# Side-chain changes in a nanobody designed against a Heyndrickxia DUF2019 protein

Target, a DUF2019 domain-containing protein from Heyndrickxia: MDIQKYINEYIDSCILHGCATEEGNDKLINKSYKKIITNYNNLKRLDDIGLKALVKLLDHSNLSVQLWSASHLLSFNENLSKNKLEKLLLETGIVSLNAEITLEEWGNNQLRF

Starting nanobody: QVQLQESGGGLVQAGGSLRLSCAASGNSRLLRIMGWYRQAPGKEREFVAAILSSGRTAYADSVKGRFTISRDNAKNTVYLQMNSLKPEDTAVYYCASIMFIYWGQGTQVTVSS

The predicted pose of the binder on its target:
Amino acid sequence: MDIQKYINEYIDSCILHGCATEEGNDKLINKSYKKIITNYNNLKRLDDIGLKALVKLLDHSNLSVQLWSASHLLSFNENLSKNKLEKLLLETGIVSLNAEITLEEWGNNQLRF
Amino acid sequence: QVQLQESGGGLVQAGGSLRLSCAASGNSRLLRIMGWYRQAPGKEREFVAAILSSGRTAYADSVKGRFTISRDNAKNTVYLQMNSLKPEDTAVYYCASIMFIYWGQGTQVTVSS
Repeated sequence: MDIQKYINEYIDSCILHGCATEEGNDKLINKSYKKIITNYNNLKRLDDIGLKALVKLLDHSNLSVQLWSASHLLSFNENLSKNKLEKLLLETGIVSLNAEITLEEWGNNQLRF
Repeated sequence: QVQLQESGGGLVQAGGSLRLSCAASGNSRLLRIMGWYRQAPGKEREFVAAILSSGRTAYADSVKGRFTISRDNAKNTVYLQMNSLKPEDTAVYYCASIMFIYWGQGTQVTVSS
């Protein structure tokens, strides 16, 4: 079991997903999404160790990494996650729209991964 | 199931303006983030602008201050007002449903120097 491998693949897949979204590249969006979910589930299975790793990613320099980690942490640390998502609303790119959608779906109990 | 139909493309001189329209129909949940991508000859498709059903917008850096996206939720129509056009804006412009990547057929915008 290699938590650092899961963290690295999560980060790389979030970055790729953000880039693919900027290009409208359907295949890469779907492929990177699946890798994000796979590595999130691997980290989640590690309980506190995996969740603490995700919390550190809230401060990653890449906005897609921040968005995905905040979204995944909503059910585990709602206040911390909402605070990060609300900061992302201040950004000027697609990430701000996704942050608003994420907060709306969480508030409506409709957020799914 | 979403259908997207663009209109409003054409030939315009540098410094001029065009307004693109996108009529959308289908599942309203799939139409929450609508926007525009563009693809110039020999280049990858790139994000231009997006608008959430709430009215929140996002823009690519290359078009900020020159392009304005808006939507009429009652008509399910999204508009892209393009001002101060440059030859570099020459591209096929695609209307998109961004959450689930549905595309229109594209409309050609050509900006002559």

The site is mostly helical. On the target, hydrophobic Leu97 and Ile101 lie beside acidic Glu100, Glu104 and Glu105, facing the binder's CDR loops. The target's stretch from Thr21 to Asn30 meets the framework and CDR3. Numbering is sequential along each chain and follows no antibody scheme. All structures and binding outcomes here are computed, not measured.

## Round 1: R32P+L52T

With R32P+L52T, the binder is predicted to bind less tightly than the starting design, which remains the running best. In CDR1, proline keeps Arg32's packing on target Ile101 but cannot form its salt bridges to Glu104 and Glu105. In CDR2, Thr52 adds a hydrogen bond to target Glu100. The lost charge pairing is a plausible cause, though neither change is isolated.

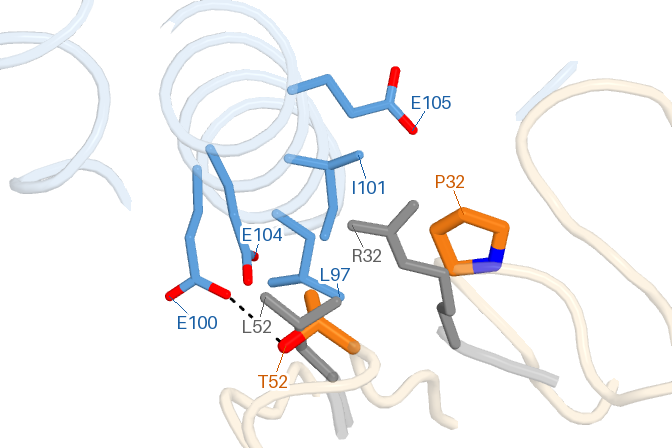
R32P+L52T near target Leu97, Glu100, Ile101, Glu104 and Glu105, with old side chains gray, new ones orange and target residues blue. The close-ups each come from a single predicted structure, whose polar contacts are dashed; the description keeps to bonds found in a majority of the models.

## Round 2: I33V

The I33V change compromises predicted affinity and is dropped. The binder's Ile33, in CDR1, spans target Leu97 and Ile101, while valine, one carbon shorter, reaches only Ile101. New hydrogen bonds from binder Arg56 to target Ser96 apparently do not repay the lost hydrophobic packing.

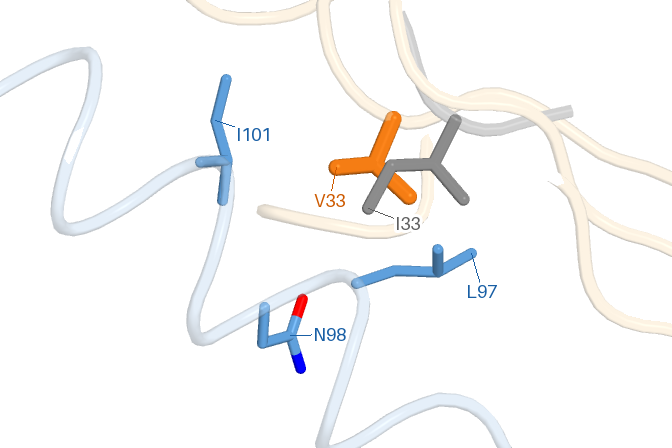
I33V beside target Leu97, Asn98 and Ile101.

## Round 3: R29S+I33L

Against the running best, R29S+I33L likely loses on predicted binding and is set aside. Binder position 29, in CDR1, has no stable contact either way. Leu33 still touches target Leu97 and Ile101, but neighboring Arg32 loses its packing on the latter. Leucine's different branching may fit less well, or the removed positive charge may matter.

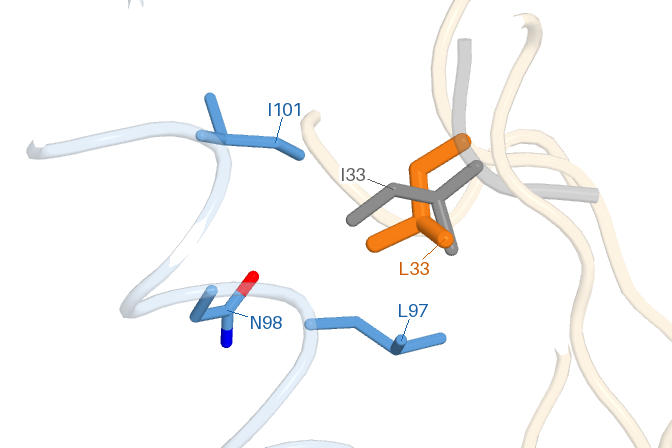
I33L beside target Leu97, Asn98 and Ile101.

## Round 4: M99R

Should M99R be adopted, the target is expected to be held more tightly, so this becomes the running best. In CDR3, arginine preserves methionine's packing on target Ile101 and adds a hydrogen bond to Asn98 and a salt bridge to Glu105. A long aliphatic stem with a charged tip seems well suited to a hydrophobic surface bordered by acid.

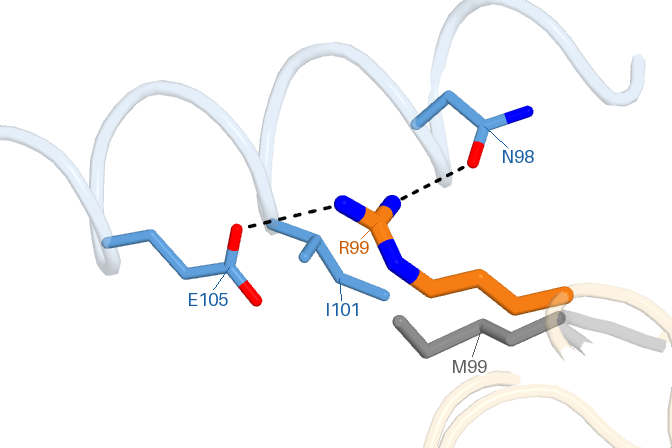
M99R beside target Asn98, Ile101 and Glu105.

## Round 5: I33N+R56D

With I33N+R56D, the binder is predicted to bind far less tightly, and the pair is discarded. No reliable complex emerges. Asparagine replaces a hydrophobic contact with a polar amide. In CDR2, Arg56 lies along target Leu89, Ser96 and Leu97 and pairs with Glu100, which an aspartate would probably repel.

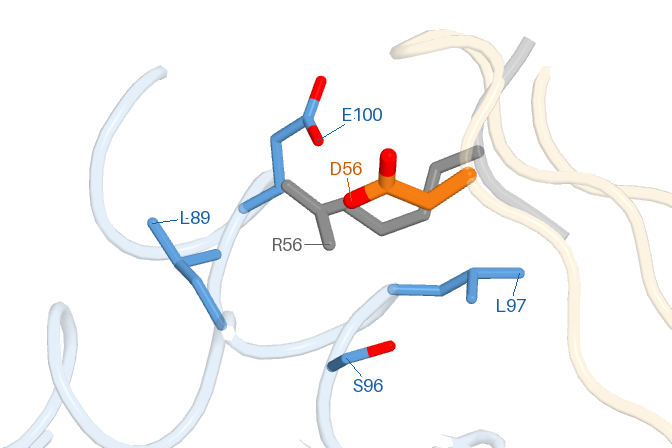
R56D laid onto the earlier design's pose, near target Leu89, Ser96, Leu97 and Glu100.

## Round 6: S54N+I101S

The S54N+I101S pair lowers predicted affinity and is not kept. In CDR2, Asn54 retains serine's hydrogen bond to target Glu100. In CDR3, Ser101 hydrogen-bonds to target Asp26 but no longer reaches Ile29, and binder Leu52 loses contact with target Leu97. Serine may be too short to fill this space.

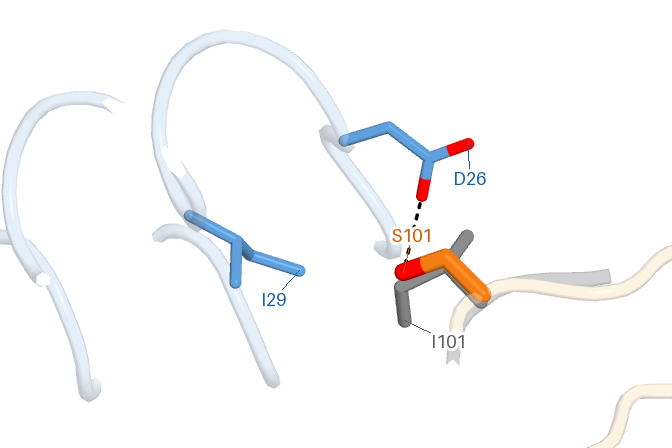
Binder I101S beside target Asp26 and Ile29.

## Round 7: I33K

Against the running best, I33K loses heavily on predicted binding and is rejected. Lysine hydrogen-bonds to target Asn98 but gives up the packing on Leu97 and Ile101. The binder's Arg32 also loses its salt bridge to target Glu104, and Arg99 its packing on target Ile101. Even on an acidic target, this spot evidently favors a hydrophobe over a positive charge.

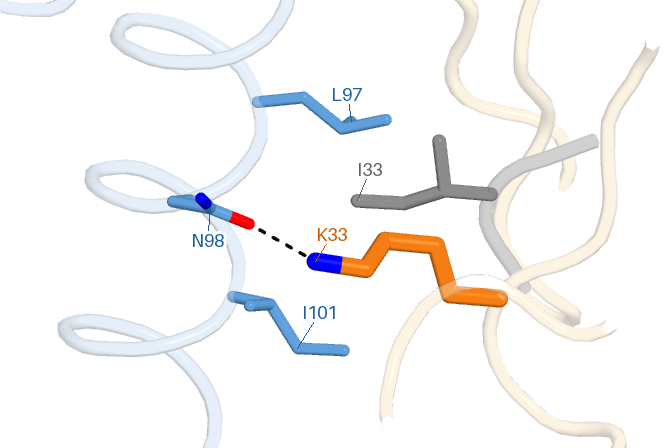
I33K beside target Leu97, Asn98 and Ile101.

## Round 8: L52Q+R56Y

Should L52Q+R56Y be adopted, the predicted hold on the target would be much weaker, so the running best stands. The binding geometry becomes uncertain. Glutamine puts a flexible polar group where Leu52 covers target Leu97 and Ile101, and tyrosine cannot reproduce Arg56's salt bridge to Glu100. Either could be responsible.

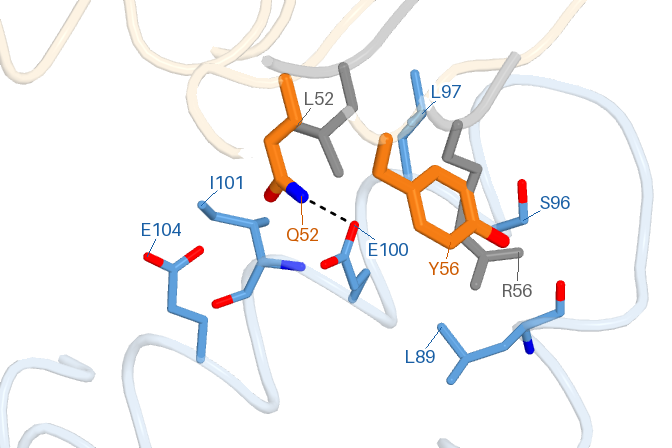
L52Q+R56Y near target Leu89, Ser96, Leu97, Glu100, Ile101 and Glu104.

## Round 9: R29P+R32Q+I33A

With R29P+R32Q+I33A, modelled binding is far weaker, and the changes are dropped. The variant has no dependable placement. In the running best, binder Arg29 pairs with target Glu105, and Arg32 with both Glu104 and Glu105. Removing those charges while trimming Ile33 to a methyl group probably leaves CDR1 little to hold.

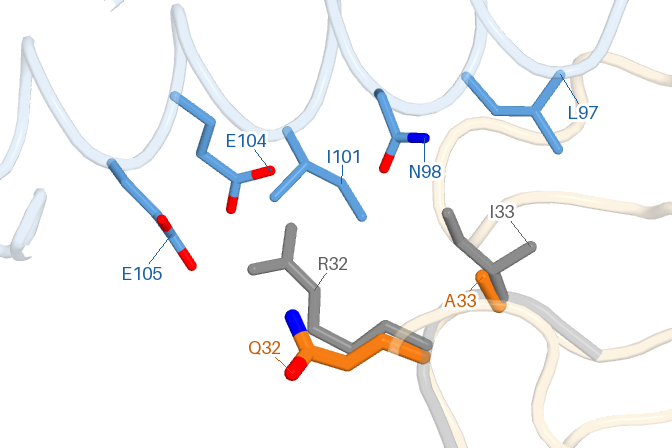
R32Q+I33A laid onto the earlier design's pose, near target Leu97, Asn98, Ile101, Glu104 and Glu105.

## Round 10: R29Y+S54K

The R29Y+S54K pair boosts predicted affinity and is carried forward. Tyr29 replaces the salt bridge to target Glu105 with a hydrogen bond. Lys54 trades serine's hydrogen bond to target Glu100 for a salt bridge to Glu104, which binder Arg32 relinquishes. Binder Ala58 also gains packing on target Leu97. Spreading the charge pairing across the loops may help, but the two contributions cannot be separated.

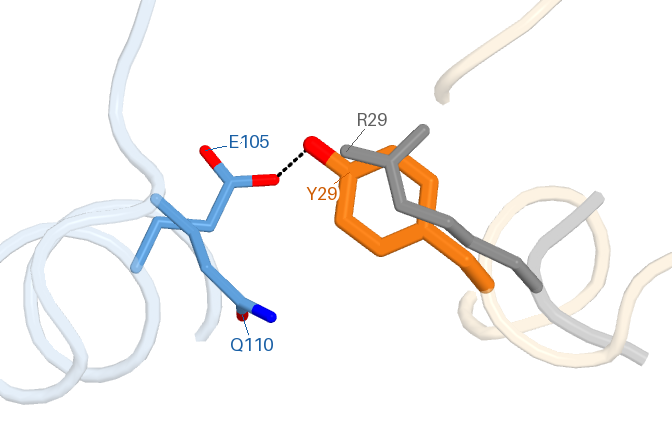
R29Y beside target Glu105 and Gln110.

## Round 11: I51L+R99S

Against the running best, I51L+R99S loses by a wide predicted margin and is discarded. The complex cannot be modelled reliably. Serine is too short and neutral to match Arg99, which hydrogen-bonds to target Asn98 and Thr102, packs on Ile101 and pairs with Glu105. Binder Ile51, in CDR2, only grazes target Leu97, but its replacement may also contribute.

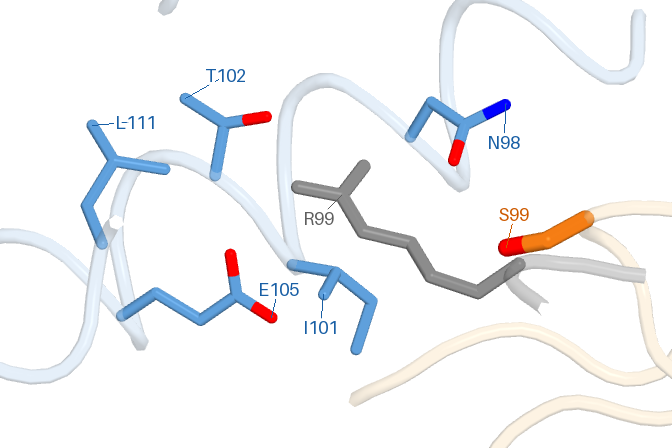
R99S laid onto the earlier design's pose, near target Asn98, Ile101, Thr102, Glu105 and Leu111.

## Round 12: Y29Q+I51L

Should Y29Q+I51L be adopted, the target is expected to be held far more weakly, and the pair is not kept. Again no trustworthy pose results. Tyr29's hydrogen bond to target Glu105 is at stake, yet that seems too little to explain the drop. Both variants carrying I51L fare badly, hinting that isoleucine supports the shape of CDR2.

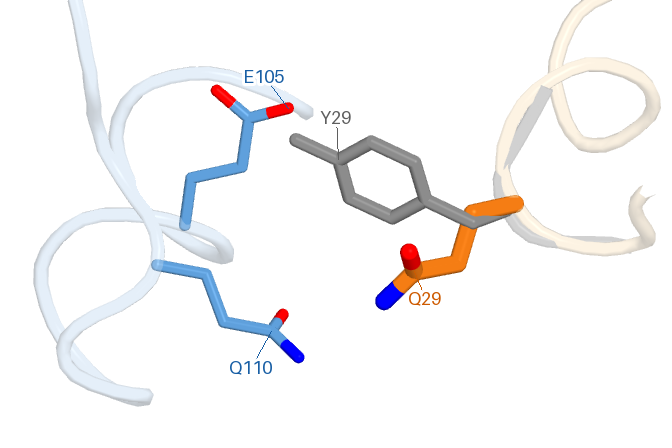
Y29Q laid onto the earlier design's pose, near target Glu105 and Gln110.

## Round 13: Y29N+L52K

With Y29N+L52K, the binder is predicted to bind much less tightly, leaving the running best unchanged. Asn29 makes no lasting contact where tyrosine reached target Glu105. Lys52 forms salt bridges to target Glu100 and Glu104 but leaves Leu97. As at binder position 33, covering the hydrophobic patch may be worth more than added charge.

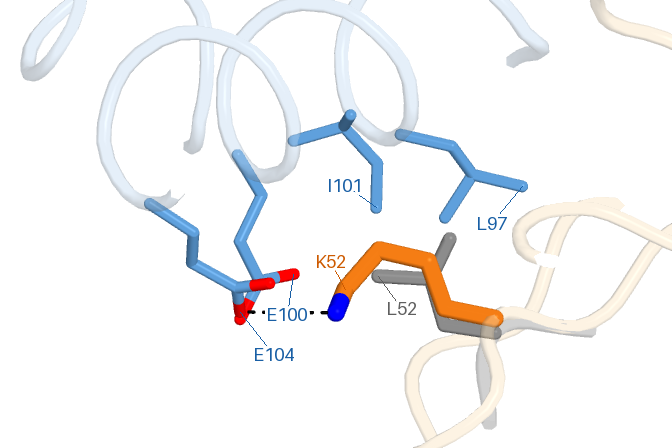
L52K beside target Leu97, Glu100, Ile101 and Glu104.

## Round 14: T57K+I98T+R99F

The T57K+I98T+R99F combination sharply reduces predicted affinity and is rejected. Its position on the target is unresolved. Binder Thr57 (CDR2) and Ile98 (CDR3) merely brush target Leu97 and Ile94, respectively. The clearest chemical loss is at binder position 99, where phenylalanine offers bulk without arginine's hydrogen bonds or salt bridge.

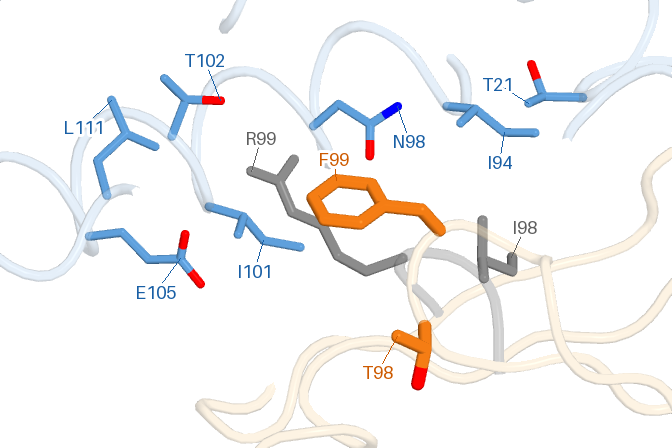
I98T+R99F near target Thr21, Ile94, Asn98, Ile101, Thr102, Glu105 and Leu111.

## Round 15: S53T+I101L

Against the running best, S53T+I101L likely wins on predicted binding and takes its place. Binder position 53, in CDR2, has no persistent contact before or after. Leu101 packs on target Asp26 as well as Ile29, whereas isoleucine here reaches only Ile29. That broader fit may help, although binder Ile33 loses target Leu97, so the contacts explain the gain only partly.

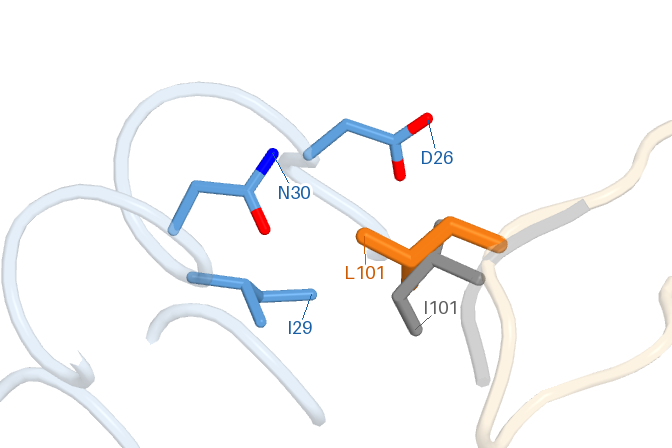
Binder I101L beside target Asp26, Ile29 and Asn30.

## Round 16: L52T+K54R+L101N

Should L52T+K54R+L101N be adopted, the predicted hold tightens, and all three changes are carried forward. Thr52 keeps leucine's packing on target Leu97, Glu100 and Ile101 while hydrogen-bonding to Glu100. Arg54 leaves target Glu104 to rest on Glu100, and binder Arg32 regains that salt bridge and hydrogen-bonds to target Gln110. Asn101 keeps the packing on target Asp26 and Ile29, adding hydrogen bonds to the Asp26 backbone and Asn30.

Gaining polar bonds without giving up packing plausibly explains the result. It also suggests that R32P was the liability in round 1, although the backgrounds differ.

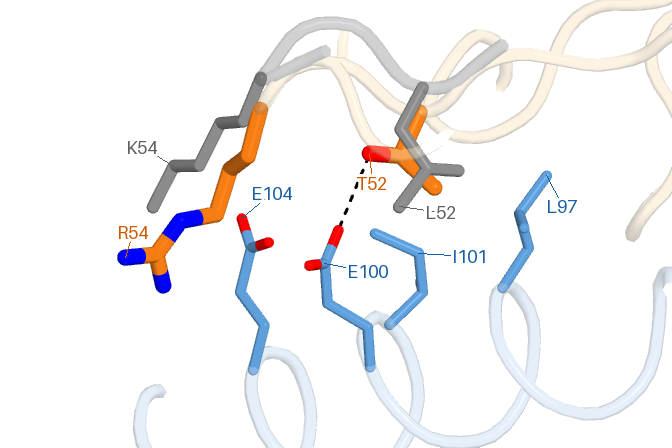
L52T+K54R near target Leu97, Glu100, Ile101 and Glu104.

## Round 17: T52S+I98N+N101R

With T52S+I98N+N101R, modelled binding is far weaker, and the changes are dropped. Ser52 still hydrogen-bonds to target Glu100 but, lacking threonine's methyl group, loses the packing. Binder Asn98 loses isoleucine's faint contacts with target Thr21 and Ile94. Arg101 abandons target Asp26, Ile29 and Asn30 for Tyr33, and framework Phe47 loses its backbone hydrogen bond to target Glu22. Arginine may be too long here, displacing the binder.

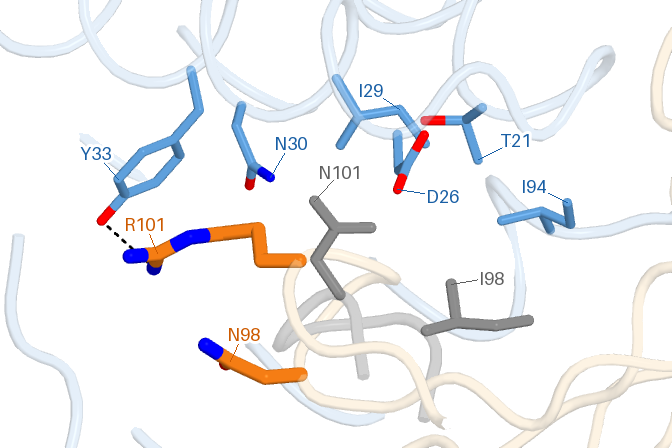
I98N+N101R near target Thr21, Asp26, Ile29, Asn30, Tyr33 and Ile94.

## Round 18: I33L+T53L+R56F

The I33L+T53L+R56F combination compromises predicted affinity and is not kept. Phe56 only packs on target Glu100, forfeiting arginine's salt bridge and its contacts with Leu89, Ser96 and Leu97. Leu53 makes no stable contact, and Leu33 loses target Asn98. As in round 3, binder Arg32 comes off target Ile101, suggesting that leucine at position 33 unsettles its neighbor.

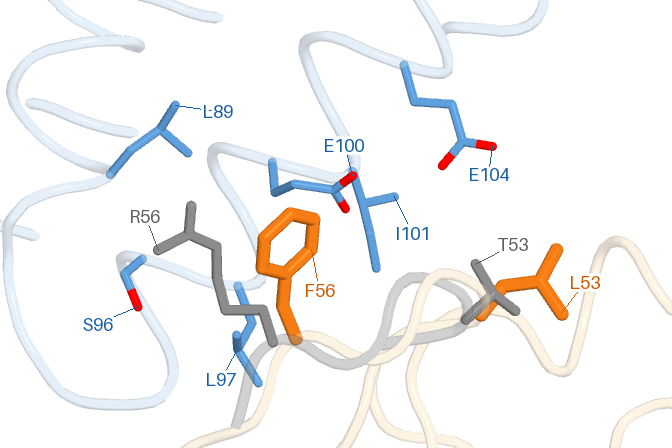
T53L+R56F near target Leu89, Ser96, Leu97, Glu100, Ile101 and Glu104.

## The final design

The best design overall comes from round 16 and carries R29Y+L52T+S53T+S54R+M99R+I101N. Its interface is modelled with confidence, and its predicted binding is far stronger than that of the start.

Final nanobody: QVQLQESGGGLVQAGGSLRLSCAASGNSYLLRIMGWYRQAPGKEREFVAAITTRGRTAYADSVKGRFTISRDNAKNTVYLQMNSLKPEDTAVYYCASIRFNYWGQGTQVTVSS

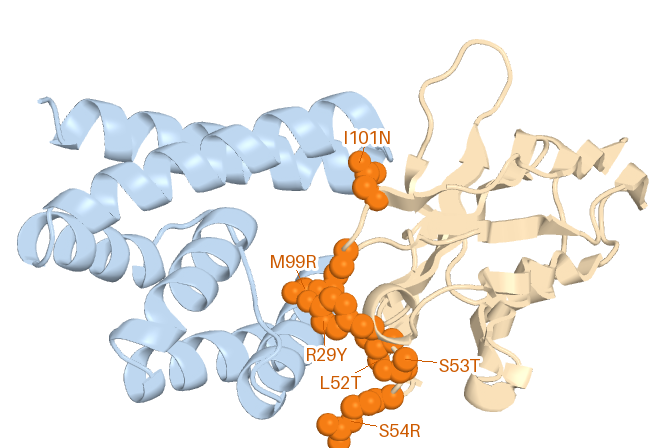
The whole final complex, with the target pale blue, the binder pale orange and side chains that differ from the start as orange spheres.

## What the target wants from a binder

The predictions favor close packing over target Leu97 and Ile101. Isoleucine is preferred at binder position 33, where valine and lysine each fare worse on their own. Binder position 52 accepts leucine or threonine, the latter also bonding to target Glu100.

Around that patch, they favor arginines at binder positions 32, 56 and 99, paired in the final model with target Glu104, Glu100 and Glu105, respectively. M99R is the only gain traced to a single change. Tyrosine at binder position 29 and lysine or arginine at 54 accompany improvements.

Binder position 101 appears to want a medium-sized side chain that covers target Asp26 and Ile29, with asparagine adding hydrogen bonds. Framework Tyr37, Arg45, Phe47 and Trp103, never varied, hold the target between Thr21 and Asp26, partly through its backbone.

The predictions argue against trading central packing for charge, removing the three arginines, and placing serine or arginine at binder position 101. Lightly contacting binder residues such as Ile51 and Ile98 also warrant caution, though they were only changed alongside others.